Researcher: The target is small nuclear ribonucleoprotein G from leotiomyceta: MPQAQPELKKYLEKRVLVQLNGSRKVLGVLRGYDVYLNIVLEDAVEERSGGERIPIGMVVIRGNAVVMLEALDRIAGDDKGGR

The starting antibody Fv, numbered sequentially along each chain, is: VH: QVQLQQSGAELVKPGASVKLSCKASGYTFTKFFIYWVKQRPGQGLEWIGEIDPEGGETNFNEKFKSKATLTVDKSSSTAYMQLSSLTSEDSAVYYCTRDHSYGYWGQGTLVTVSA VL: DIQMTQSPASLSVSVGETVTITCRASENINNYLAWYQQKQGKSPQLLVYATYYLADGVPSRFSGSGSGTQYSLKINSLQSEDFGSYYCQHDYKNPITFGGGTKLEIK

Modeller: All structures and outcomes here are computed predictions, not laboratory measurements.

Researcher: What does VH D99L with VL Y52D/D91S do?

Modeller: It is computed to be strongly unfavorable against the start. It removes two salt bridges, VH D99 to target K14 and VL D91 to target R83, and the VL Y52 ring resting on target R53. No reliable pose emerges, so the cause stays unclear.

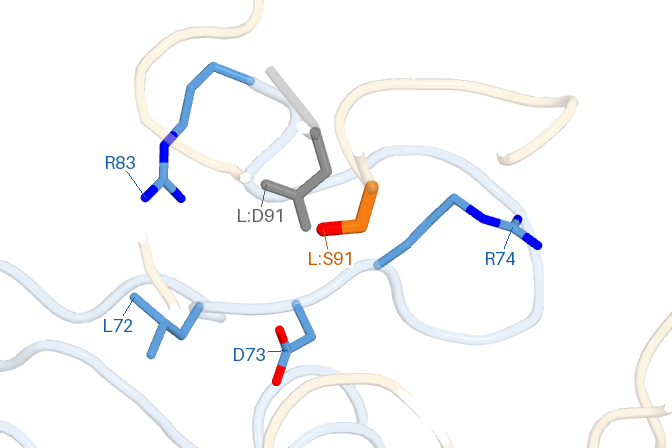
VL D91S near target R74 and R83, with the old side chain gray, the new one orange and target residues blue. Only one of the repeated predictions is pictured each time, with dashes for its possible hydrogen bonds; the text goes by what most predictions agree on, which may be fewer bonds.

Researcher: And VH K31R/F32H/H100D?

Modeller: This is computed to be favorable and becomes the running best. VH R31 keeps lysine's salt bridge to target E13 and backbone hydrogen bond to K14, and adds packing on E13, perhaps through its broader guanidinium group. VH H32 retains phenylalanine's contact with target K14 but not E13. VH D100 trades a backbone hydrogen bond to target D73 for packing, despite their like charges. Meanwhile VH D99 leaves target K14 for R74 and R83. No change can be credited alone.

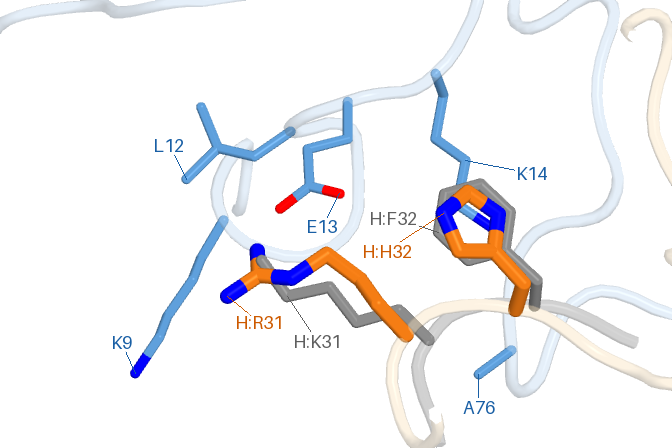
VH K31R/F32H beside target L12, E13 and K14.

Researcher: What about VH Y35G/D99E with VL Y32F/Y49I on that background?

Modeller: The variant is computed to be highly unfavorable, with no dependable pose. The VL changes remove hydroxyls where Y32 hydrogen-bonds to target E70 and Y49 to target R15. VH Y35 has no steady target contact, though glycine there might loosen the antibody itself.

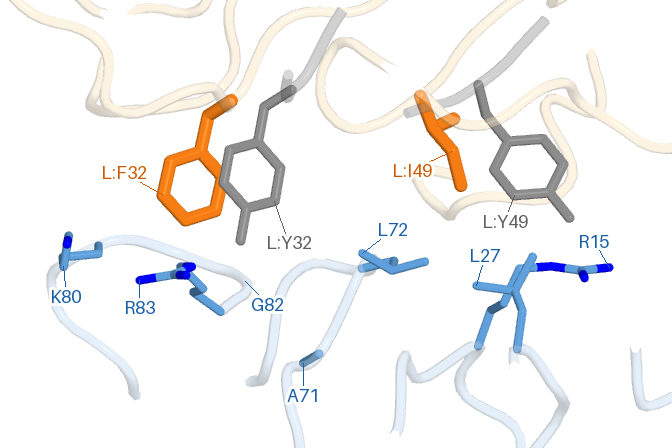
VL Y32F/Y49I with target R15, L27 and L72.

Researcher: How does VH R31N/D99E/Y102N fare?

Modeller: It is computed to be very unfavorable. VH N31 loses the salt bridge to target E13 and only grazes K14 and A76. VH E99 pairs with target K14 instead of R83, and VH N102 replaces ring packing on target R15 with a hydrogen bond. The new polar contacts apparently fail to compensate.

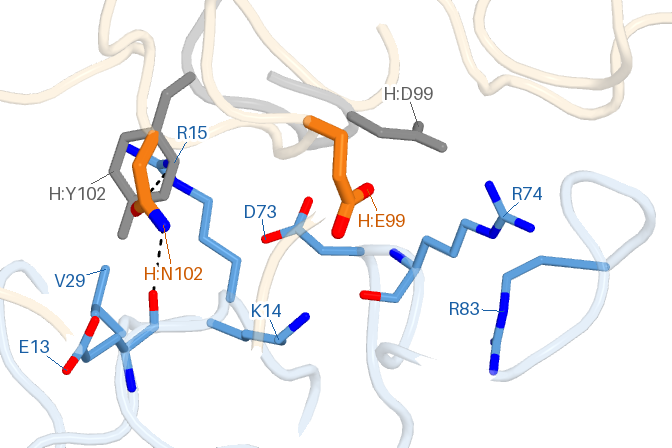
VH D99E/Y102N among target K14, R15, R74 and R83.

Researcher: And VH R31N/Y102F with VL Y52Q/Y53V?

Modeller: That is also computed to be strongly unfavorable. It gives up the charge facing target E13 and both VL rings lying on target R53, of which VL Y53 also contacts target L27 and E47. The pose is too uncertain to show what replaces them.

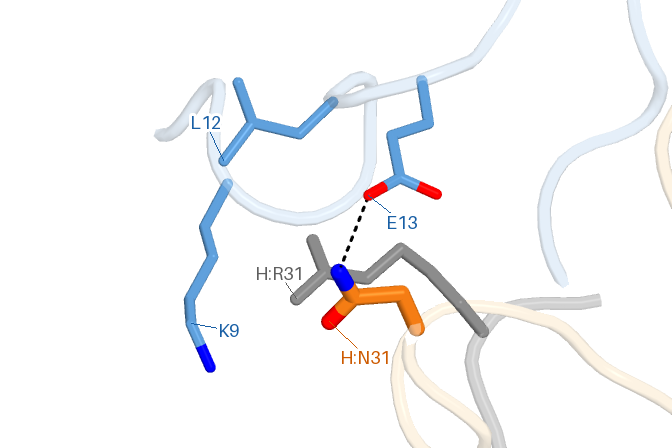
VH R31N near target K9, L12 and E13.

Researcher: What happens with VH R31K/E50Q/D99W and VL Y53N?

Modeller: The computed effect is sharply unfavorable, without a trustworthy pose. In the running best, VH E50 forms salt bridges with target R74 and R83, and VH D99 with target R83. Losing both acids plausibly leaves those arginines unpaired, while VL N53 lacks the ring that covers target L27 and R53.

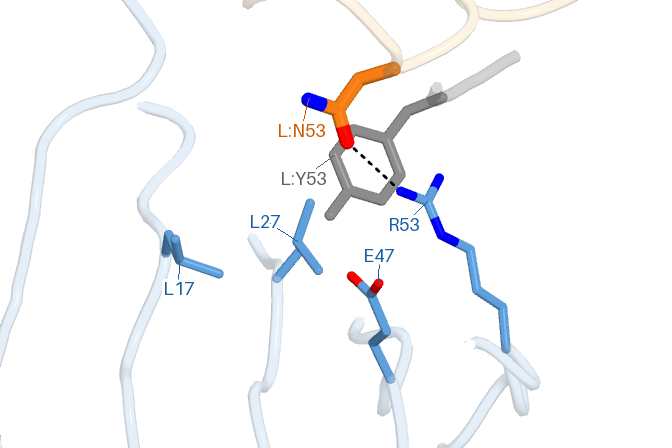
VL Y53N with target L27, E47 and R53.

Researcher: How about VH R31Y/D100N with VL Y32M/Y53F?

Modeller: This is computed to be highly unfavorable. VH D100N removes a like charge beside target D73, but the other changes remove the groups bonding to target E13, E70 and E47. Those losses may dominate, although no reliable pose confirms it.

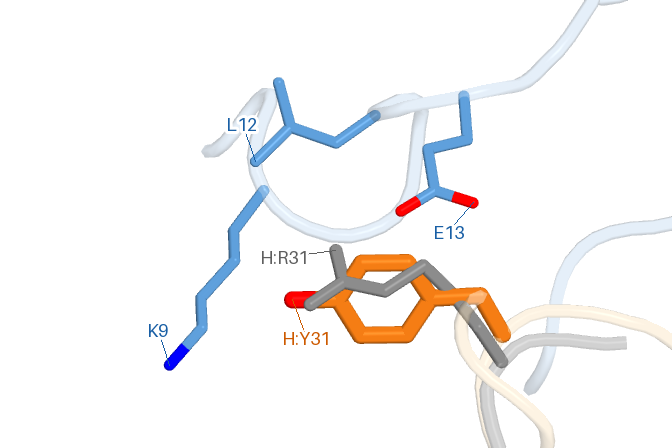
VH R31Y beside target K9, L12 and E13.

Researcher: What does VL N30R/Y52D/D91S/I96L do?

Modeller: It is computed to be favorable, and all four changes enter the running best. VL D52 replaces ring packing on target R53 with a salt bridge and a backbone hydrogen bond, a plausible but unisolated source of the gain. VL S91 only brushes target R83, where aspartate packs, and VL L96 keeps isoleucine's contact with that arginine. Neither residue at VL 30 makes a steady contact here.

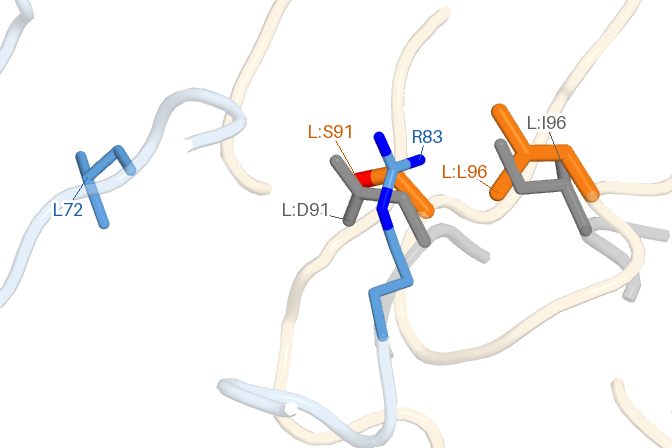
VL D91S/I96L near target L72 and R83.

Researcher: And VH R31S/D99L/Y102F with VL A55G?

Modeller: This is computed to be roughly neutral, so the running best stays. VH S31 keeps only the backbone hydrogen bond to target K14, and VH L99 lets go of target R74 and R83. VH F102 loses tyrosine's hydrogen bond to the target E13 backbone but packs against V29 as well as R15, which may offset the losses. VL 55 has no steady contact either way.

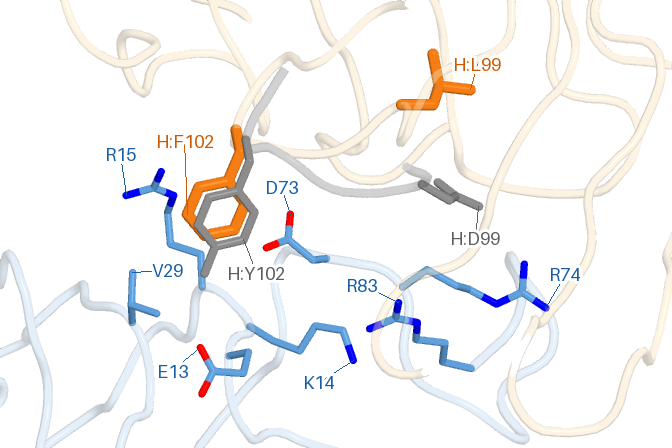
VH D99L/Y102F with target R15, V29, R74 and R83.

Researcher: What about VH R31P/F33Y/S101V with VL Y49R?

Modeller: It is computed to be strongly unfavorable, and the antibody sits differently. VH P31 loses arginine's contacts, VH Y33 slips off target R74 and I75, and VH V101 loses serine's hydrogen bonds to target R15 and D73. VL R49 pairs with target D73 instead of lying on R15 and L27, perhaps avoiding R15's positive charge.

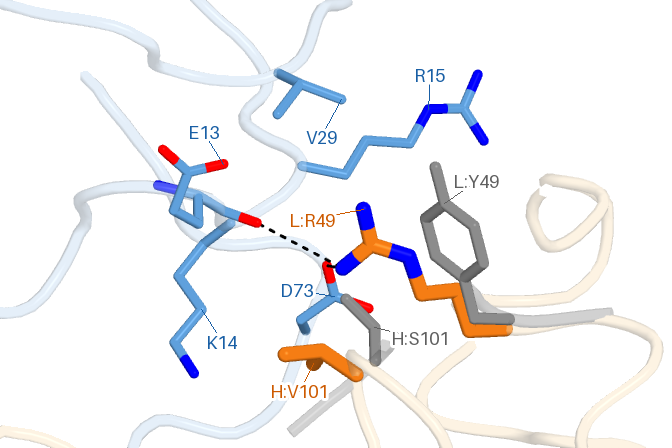
VL Y49R and VH S101V near target E13, R15 and D73, with the old binder laid onto the new pose.

Researcher: How does VH H32K/F33E with VL K93A fare?

Modeller: The computed result is very unfavorable, with a shifted pose. VH F33 spans target R74, I75 and A76, whereas glutamate reaches only A76, suggesting that charge does not substitute for the ring. VH K32 bonds to the target E13 backbone but loses histidine's packing on K14. VL A93 gains contact with target K80, while VH R31 ends up near the like-charged target R31.

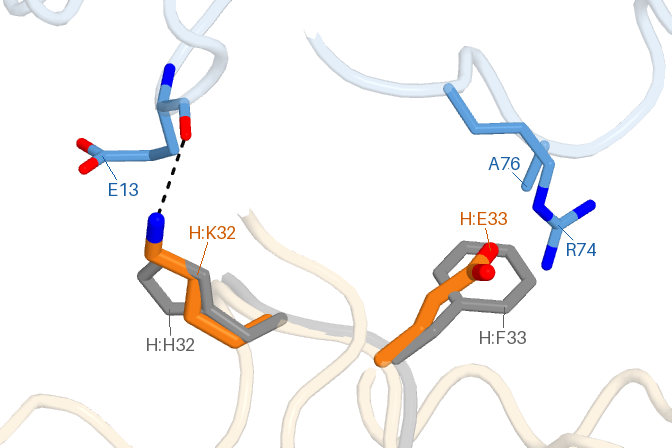
VH H32K/F33E near target E13, R74 and A76, with the old binder overlaid on the new pose.

Researcher: And VH R31L/D99S with VL S91D/L96I?

Modeller: That is computed to be unfavorable. VH L31 still touches target E13 and bonds to K14 through the backbone, but cannot form the salt bridge. Target R83 loses its contacts with VH 99, VH E50 and VL 96, and the restored VL D91 does not pick it up.

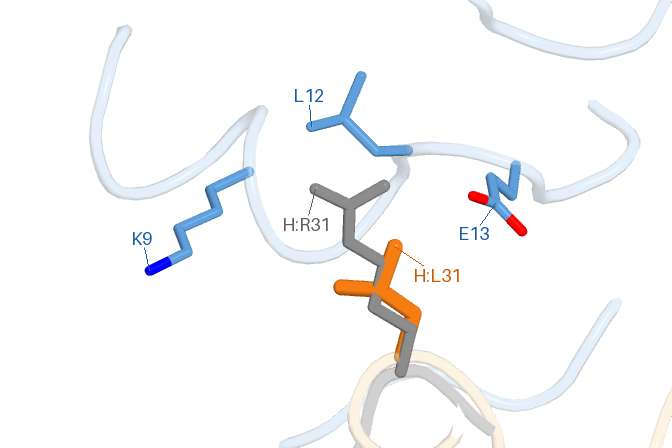
VH R31L with target K9, L12 and E13.

Researcher: What happens with VH S101A/Y102M and VL S91Y?

Modeller: The variant is computed to be highly unfavorable. VH A101 loses the hydrogen bonds to target R15 and D73, and VH M102 keeps none of tyrosine's contacts. The bulky VL Y91 reaches target L72, D73 and R74 in a shifted pose, apparently without making up the difference.

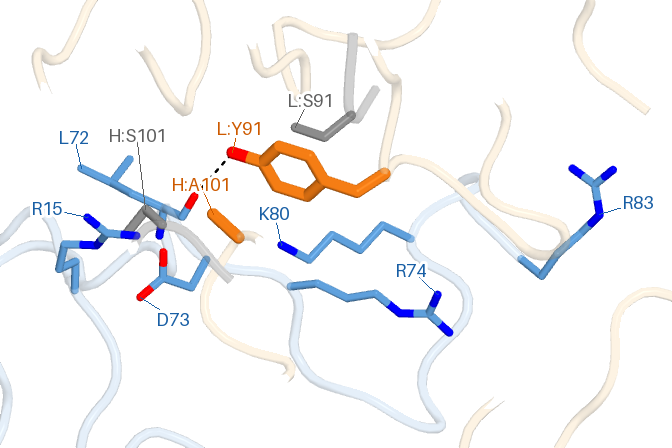
VL S91Y and VH S101A among target R15, L72, D73 and R74.

Researcher: How about VH E50Q/D99W/S101D?

Modeller: It is computed to be strongly unfavorable, with no dependable pose. The acids facing target R74 and R83 disappear, and a new acid replaces the serine bonded to target D73, where repulsion is likely.

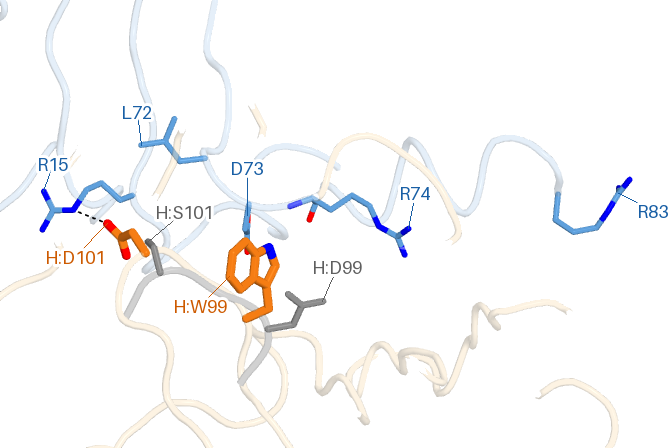
VH D99W/S101D near target R15, D73, R74 and R83.

Researcher: And VH P53A/D99L/Y102F with VL N31I?

Modeller: This is computed to be favorable and becomes the running best. VH F102 again trades its hydrogen bond for packing on target V29, and VH L99 again releases target R74 and R83. Now, however, VH R31 is retained, VH T28 gains a hydrogen bond to target E13, and VH Y35 settles against target R74. VH 53 has no steady contact before or after, and VL I31 only skims target L17 and L72, so contacts do not explain their roles.

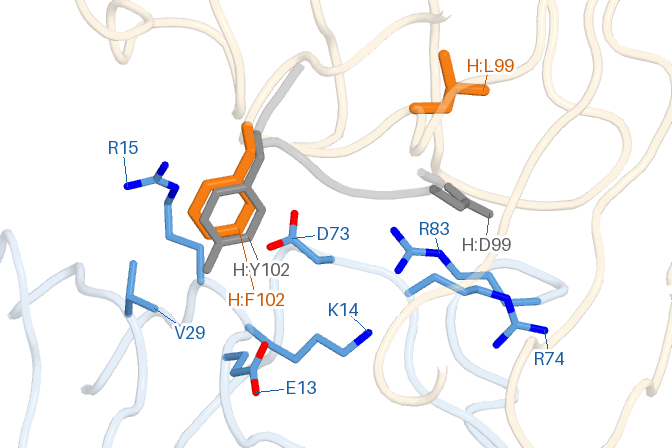
VH D99L/Y102F beside target E13, R15, V29 and R74.

Researcher: What does VH T28K/F33V with VL D52E do?

Modeller: It is computed to be very unfavorable. VH K28 loses the hydrogen bond to target E13, despite its complementary charge. VH V33 keeps target A76 but misses R74 and I75. VL E52 preserves the bonds to target R53, yet its longer side chain brings negative charge near target E47.

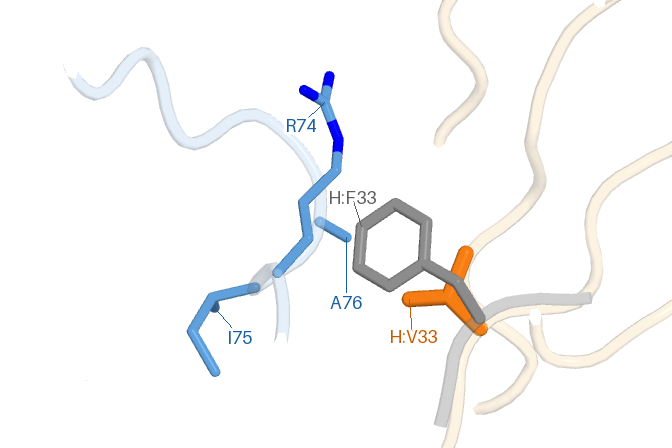
VH F33V with target R74, I75 and A76.

Researcher: Which design is best overall?

Modeller: The one carrying VH K31R/F32H/P53A/D99L/H100D/Y102F and VL N30R/N31I/Y52D/D91S/I96L. It is computed to be strongly favorable against the start, with a confidently predicted interface: VH: QVQLQQSGAELVKPGASVKLSCKASGYTFTRHFIYWVKQRPGQGLEWIGEIDAEGGETNFNEKFKSKATLTVDKSSSTAYMQLSSLTSEDSAVYYCTRLDSFGYWGQGTLVTVSA VL: DIQMTQSPASLSVSVGETVTITCRASENIRIYLAWYQQKQGKSPQLLVYATDYLADGVPSRFSGSGSGTQYSLKINSLQSEDFGSYYCQHSYKNPLTFGGGTKLEIK

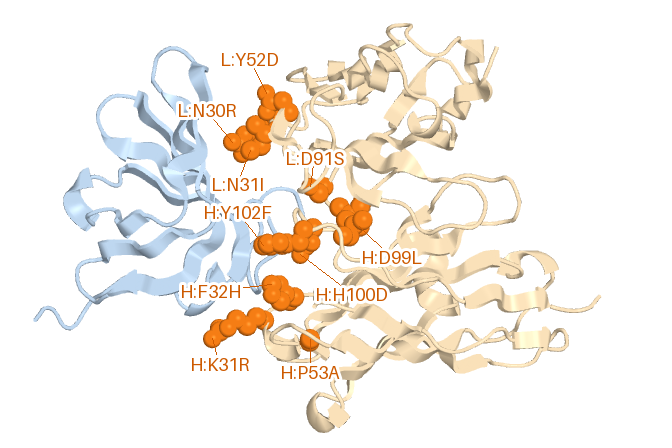
The whole final complex, target pale blue and binder pale orange, with side chains that differ from the start as orange spheres.

Researcher: What does this target want from a binder?

Modeller: The predictions favor matched charges surrounded by aromatic packing. Target E13 takes a salt bridge from VH R31 and hydrogen bonds from VH T28 and H32. Target R74 and R53 pair with the acids VH E50 and VL D52, and in the final model target E70 bonds to VL R30 and Y32. The small, polar VH S101 links target R15 and D73. Rings suit VH 33 over target R74 to A76, VH 102 over target R15 and V29, and VL 49 and 53 around target L27.

The predictions disfavor variants that remove those rings, replace VH S101 or neutralize VH E50, though these changes always come with others. Background matters too: VH D99L with VL Y52D/D91S is strongly unfavorable in the starting design, yet all three belong to the design the predictions favor most.